# A helical minibinder against a DUF2922 protein

The target was a DUF2922 domain-containing protein from Lactobacillaceae, possibly a single domain of it. Its binding site combined one face of a helix with neighbouring strands and loops, mixing hydrophobic and charged side chains.

Target sequence: MKQLQLKFHTSEGKSKTLSVNYVDQELTGDQVKSTMEKIAATKIFIKGGVHLYDVPVSAKYVERTETPLFGDDAGTETPAPTPEVPAGR

The binder, 94 residues long, met this site with its second and third helices.

Starting sequence: NLPEIDLTPAQERIFSREYRRFSNRADRIVRRMKEKGEDSREEAQEKLENTFVSTALTLRRRLVVDKGLSEEKLDLVFARLTRRNQRALREINQ

In silico complex, binder last:
Amino acid sequence: MKQLQLKFHTSEGKSKTLSVNYVDQELTGDQVKSTMEKIAATKIFIKGGVHLYDVPVSAKYVERTETPLFGDDAGTETPAPTPEVPAGR
Amino acid sequence: NLPEIDLTPAQERIFSREYRRFSNRADRIVRRMKEKGEDSREEAQEKLENTFVSTALTLRRRLVVDKGLSEEKLDLVFARLTRRNQRALREINQ
Repeated sequence: MKQLQLKFHTSEGKSKTLSVNYVDQELTGDQVKSTMEKIAATKIFIKGGVHLYDVPVSAKYVERTETPLFGDDAGTETPAPTPEVPAGR
Repeated sequence: NLPEIDLTPAQERIFSREYRRFSNRADRIVRRMKEKGEDSREEAQEKLENTFVSTALTLRRRLVVDKGLSEEKLDLVFARLTRRNQRALREINQ
């Protein structure tokens, strides 16, 4: 199962990434972007006067795959993906 | 105060299930924060943010994409979810 990573800029211009582990696996870029815009429009995610999810920047699915090289799991050919795999690829 | 949302029976079932699921998770987050003490307030807020976003994404797919809900009605659905989220935020910050 892939993790969905949503990148926003805060109202101070800093980057903030929100990682969602339980998420539908077939969302399109347009569906995600439109939802991020609505999240930003709520204006409810404020910390110390800063809007945390102010401007949508990017979104990606991330999947992690492990290939055991030795040890008890080395005979297992299908490693379990994790939702924490960074997408930066 | 909340406008009535004219939903089909299928749309209503989806919204009710996701709203109840969100509410239950929000209540659990608040309860766990109160058990762990004030030092966990920031963690609880982040969990609530993740839960809200996950729910919002699920609602868009299941209501708009799968069941044809208009963007105008989706805004009303999100407004209701937002109000529920604000109630949980107030509980965290009390």

All structures and binding effects described here came from computer prediction, not from experiments. Each trial mutated the parent, meaning the best binder so far, and was compared with it.

## The middle of helix 2

Trial 1 put arginine in place of Val53, which rested against the target's Leu18 and Ile39. Computed binding fell sharply. No reliable pose emerged, plausibly because this hydrophobic spot could not accommodate a long, charged side chain.

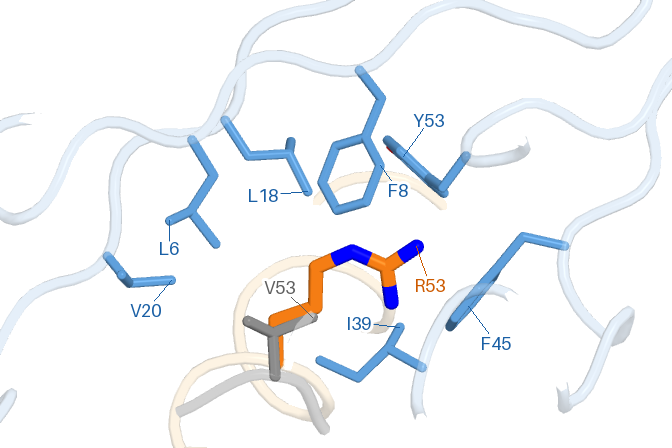
Arginine (orange) in place of Val53 (gray), with target residues in blue, including Leu18 and Ile39. Here and below, any dashes link polar atoms that lie close in one sampled model; the text goes by what most predictions agree on, which may be fewer bonds.

Trial 2 put isoleucine in place of Asn50, which also touched the target's Leu18. This was predicted to improve binding, and Ile50 was carried forward. It only grazed the target's Leu18 and Ser19, so contacts did not explain the gain.

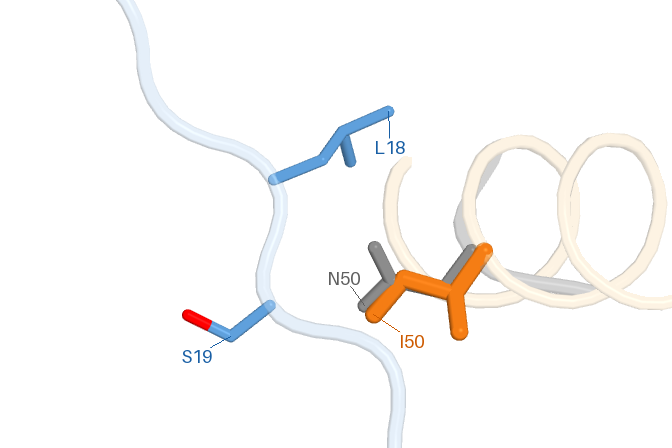
Isoleucine in place of Asn50, beside target Leu18 and Ser19.

## Along the target's hydrophobic loop

Trial 3 tried isoleucine in place of Glu49, which lay against the target's Phe45 and Tyr53 and hydrogen-bonded to the tyrosine. Computed binding went down. Isoleucine kept both aromatic neighbours and reached the target's Leu18, but that apparently did not repay the lost hydrogen bond.

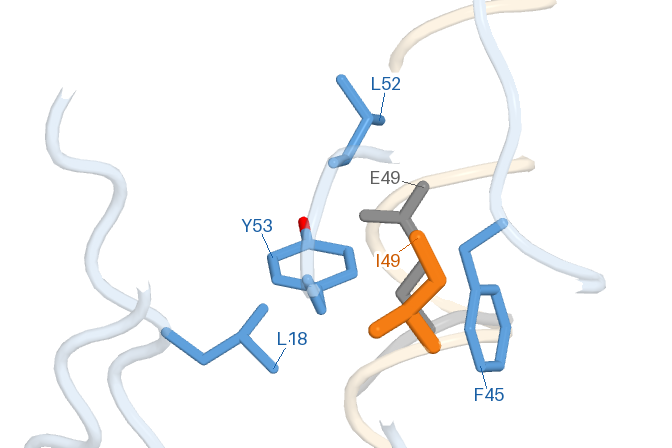
Isoleucine in place of Glu49, near target Leu18, Phe45 and Tyr53.

On helix 3, trial 4 put aspartate in place of Thr82, which contacted the target's Thr42 and Ile44. The mutation was predicted to impair binding. Aspartate retained only the Ile44 contact, and a charge beside that hydrophobic side chain was probably unfavourable.

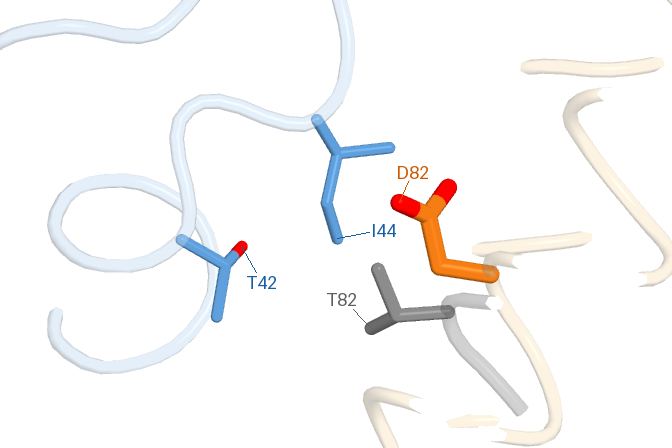
Aspartate in place of Thr82, beside target Thr42 and Ile44.

Trial 5 put leucine in place of Glu49, the partner of the target's Phe45 and Tyr53. Computed binding dropped steeply. Leucine touched the same residues as isoleucine had and likewise lacked the hydrogen bond, although the contacts left its larger penalty unexplained.

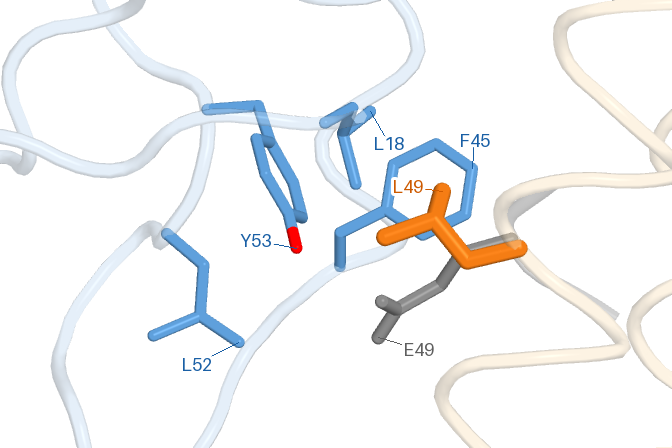
Leucine in place of Glu49, near target Leu18, Phe45 and Tyr53.

## The target's helix and its flanks

Trial 6 introduced leucine in place of Ala56, which only brushed the target's Thr35. Computed binding held about level, and the parent stayed. Leucine reached the target's Ile39, suggesting that there was room here but little reward for filling it.

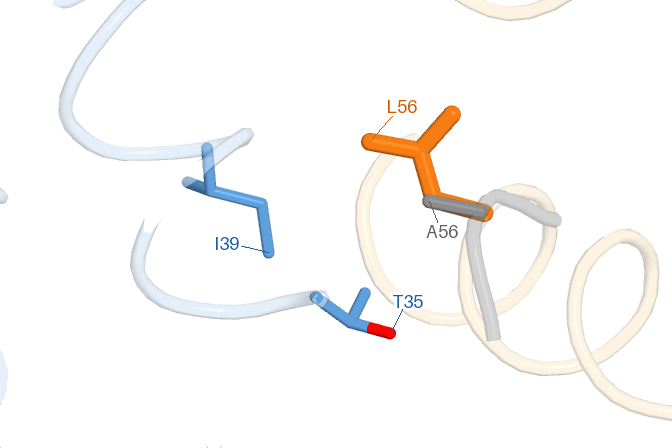
Leucine in place of Ala56, beside target Thr35 and Ile39.

Trial 7 combined tyrosine in place of Glu71 with leucine in place of Phe78. The glutamate had formed a salt bridge with the target's Lys38, while the phenylalanine leaned on its Thr35 and Lys38. The pair was predicted to impair binding severely. The bridge vanished, leucine kept only Lys38, and the binder's Arg60 lost hydrogen bonds to the target's helix. Any of these losses could have contributed.

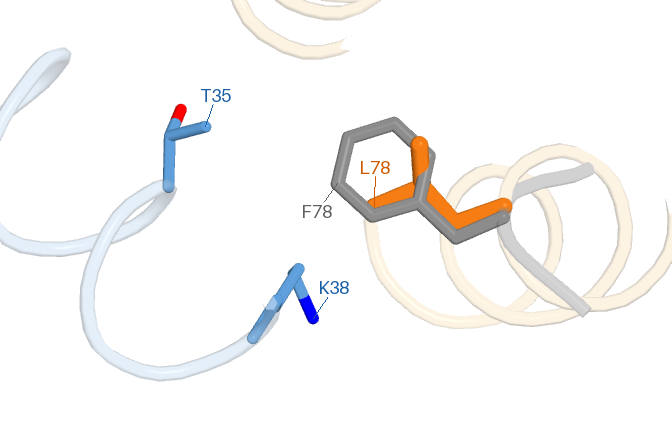
Leucine in place of Phe78, beside target Thr35 and Lys38.

Trial 8 put glutamine in place of Arg61 and leucine in place of Asp75. The old residues formed salt bridges with the target's Asp24 and Lys38, respectively. Computed binding went far down, and the binder could not be placed with confidence. Removing both charge pairs may have loosened separate anchors at once.

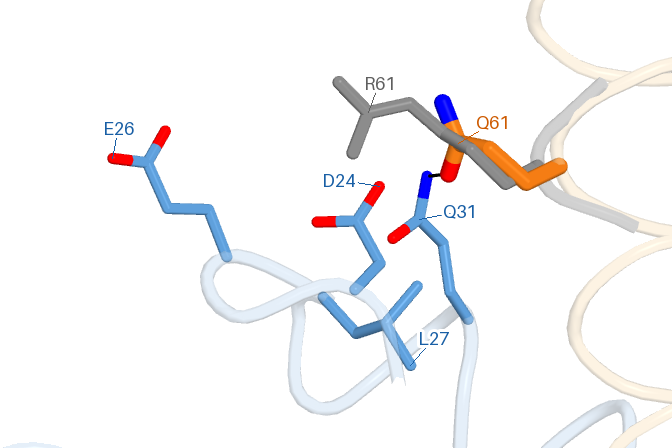
Glutamine in place of Arg61, near target Asp24, Glu26 and Leu27.

Trial 9 paired threonine in place of Glu49, by the target's Phe45 and Tyr53, with histidine in place of Leu57, which nestled among the target's Val23, Leu27 and Thr35. A large fall in computed binding followed. Threonine lacked the bond to Tyr53, while histidine additionally reached the target's Leu4 and Val32. Burying a polar ring there may have been costly, though neither mutation was tested alone.

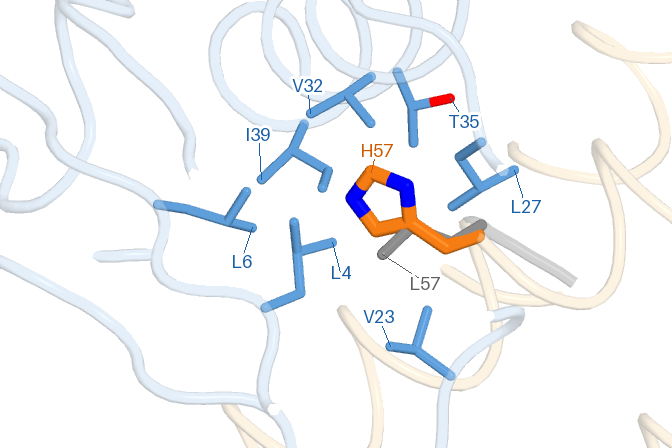
Histidine in place of Leu57, among target Leu4, Val23, Leu27, Val32 and Thr35.

Trial 10 brought methionine in place of Val65, next to the target's Gln31, and tryptophan in place of Phe78, against its Thr35 and Lys38. Together they were predicted to impair binding. Both kept their partners, but the binder's Leu74 lost contact with Lys38, perhaps because the added bulk shifted the helices.

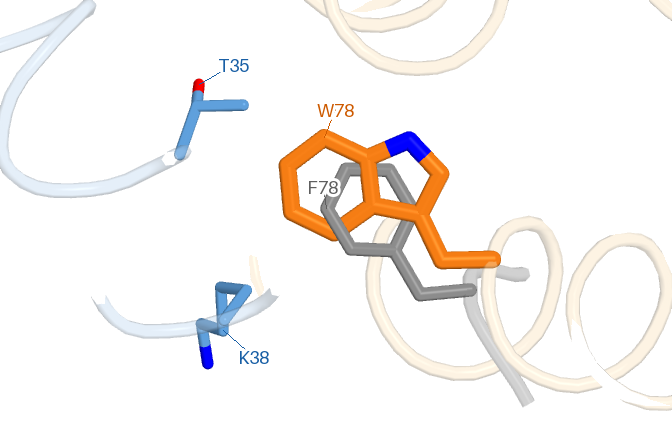
Tryptophan in place of Phe78, beside target Thr35 and Lys38.

Trial 11 put leucine in place of Val53, between the target's Leu18 and Ile39. Computed binding went down markedly. Leucine kept those contacts and added the target's Leu6. Taken with the arginine result, this suggested a size limit that applied even to hydrophobic side chains.

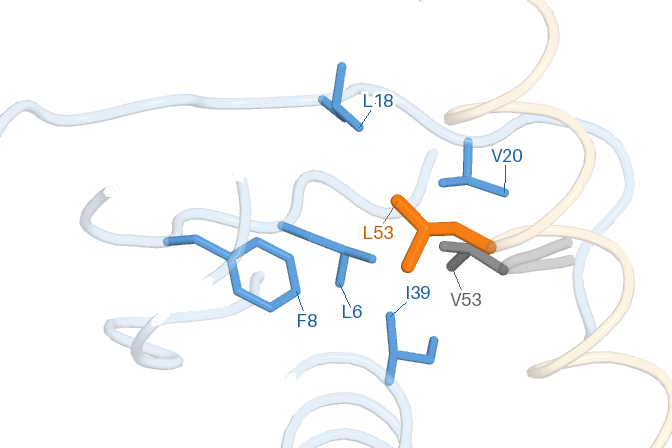
Leucine in place of Val53, among target Leu6, Leu18 and Ile39.

In trial 12, histidine stood in place of Val65, which touched the target's Gln31. Computed binding declined. Histidine scarcely reached Gln31, and the binder's Arg60 lost its hydrogen bond to that residue's backbone, so the ring may have disturbed the local fit.

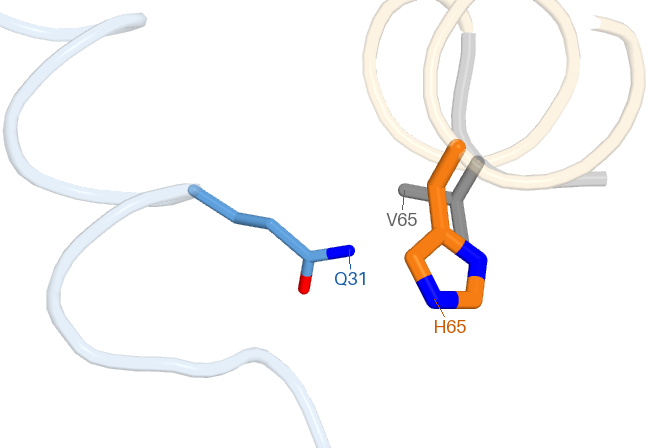
Histidine in place of Val65, beside target Gln31.

## Around the target's Ile44 and Lys47

Trial 13 put aspartate in place of Glu42, which formed a salt bridge with the target's Lys47. Computed binding went up, and Asp42 joined Ile50 in the parent. The bridge persisted, and the binder's Leu89 now met the target's Ile44 and Phe45. The shorter acid may have seated this loop better, although the same Leu89 contacts had appeared in trial 10 without a net gain.

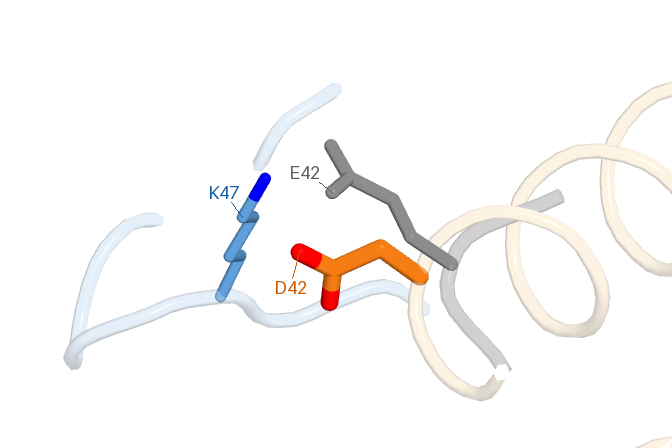
Aspartate in place of Glu42, beside target Lys47.

Trial 14 tried tryptophan in place of Thr82, against the target's Thr42 and Ile44. It was predicted to impair binding greatly. Tryptophan kept both neighbours, but the binder's Phe52 and Asn85 lost their contacts with Thr42 and Ile44, respectively. The large ring probably crowded the site.

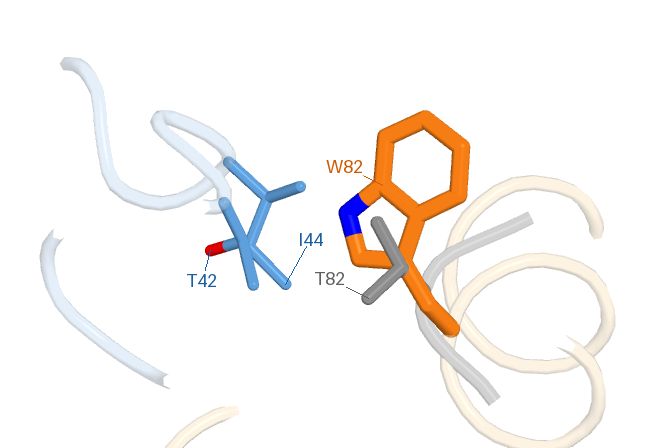
Tryptophan in place of Thr82, beside target Thr42 and Ile44.

Trial 15 combined tyrosine in place of Glu49, at the target's Phe45 and Tyr53, with glutamine in place of Val65, at its Gln31. Computed binding fell heavily. Glutamine gained a hydrogen bond to Gln31, and tyrosine reached the target's Leu52 but made no hydrogen bond to Tyr53. That recurring loss was a plausible cause, though either mutation could have been responsible.

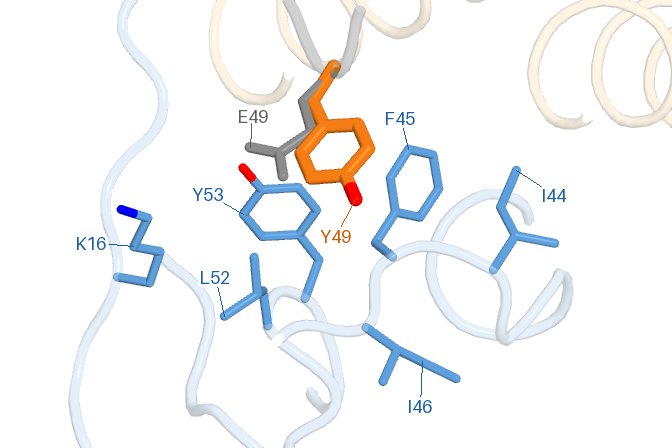
Tyrosine in place of Glu49, among target Phe45, Leu52 and Tyr53.

## The central pocket and the target's Lys38

Trial 16 put serine in place of Val53, by the target's Leu18 and Ile39, and tyrosine in place of Asp75, which paired with its Lys38. The prediction was for strongly impaired binding. Serine only skimmed the pocket, and tyrosine found no stable partner. The lost salt bridge, a hydroxyl in hydrophobic surroundings, or both could have accounted for this.

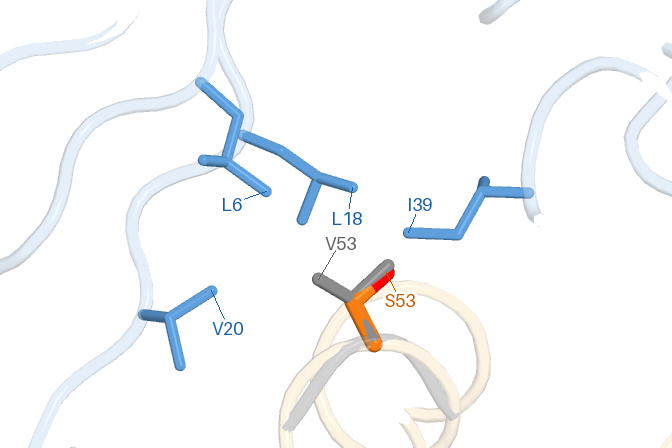
Serine in place of Val53, among target Leu6, Leu18, Val20 and Ile39.

Trial 17 put alanine in place of Val53, by the same Leu18 and Ile39, and phenylalanine in place of Leu74, which lay against the target's Lys38. Computed binding rose, and both mutations were kept. Alanine touched the pocket only lightly, while phenylalanine stayed on Lys38. The binder's Ser54 reached the target's Val20, and the binder's Arg61 traded its salt bridge for a hydrogen bond to the backbone of the target's Glu26. A smaller central residue may have let helix 2 settle closer, or the ring may have covered the lysine better, but their contributions were not separated.

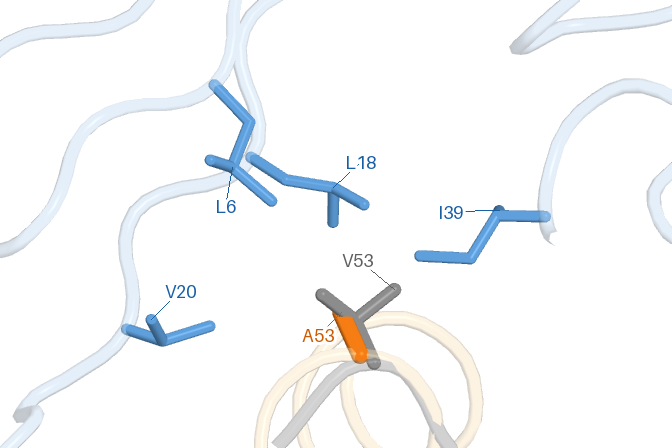
Alanine in place of Val53, among target Leu6, Leu18, Val20 and Ile39.

## The whole interface

The best design overall carried Asp42, Ile50, Ala53 and Phe74, and its computed binding was far above that of the start.

Final sequence: NLPEIDLTPAQERIFSREYRRFSNRADRIVRRMKEKGEDSRDEAQEKLEITFASTALTLRRRLVVDKGLSEEKFDLVFARLTRRNQRALREINQ

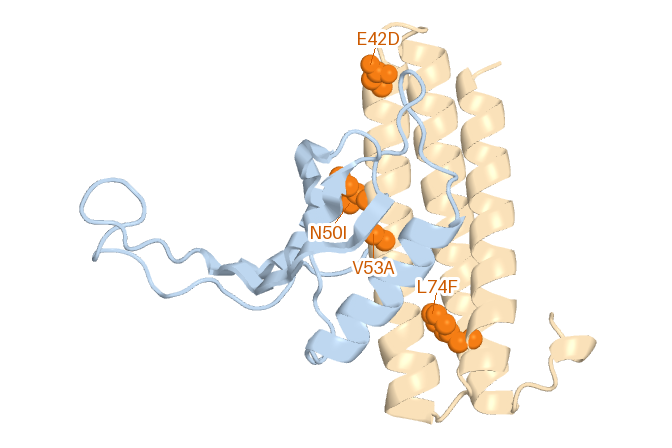
The final complex, with the target pale blue, the binder pale orange and the side chains that differ from the start as orange spheres.

What did this target want from a binder? On binder helix 2, the predictions favored a short acid at position 42 facing the target's Lys47, glutamate at 49 to hydrogen-bond with its Tyr53, and isoleucine over asparagine at 50. They also favored a small, nonpolar side chain at 53 and valine at 65. The binder's Leu57 supplied hydrophobic packing and its Arg60 and Arg61 made polar contacts, though none was tested alone.

On binder helix 3, the favored arrangement surrounded the target's Lys38 with acids at 71 and 75 and phenylalanines at 74 and 78, on the evidence of paired mutations. A compact, neutral threonine suited position 82, beside the target's Ile44.

The predictions argued against bulk at 53 or 82, an acid at 82, and giving up the hydrogen bond at 49 or the salt bridges to the target's Lys38. Touching more of the target did not by itself raise computed binding.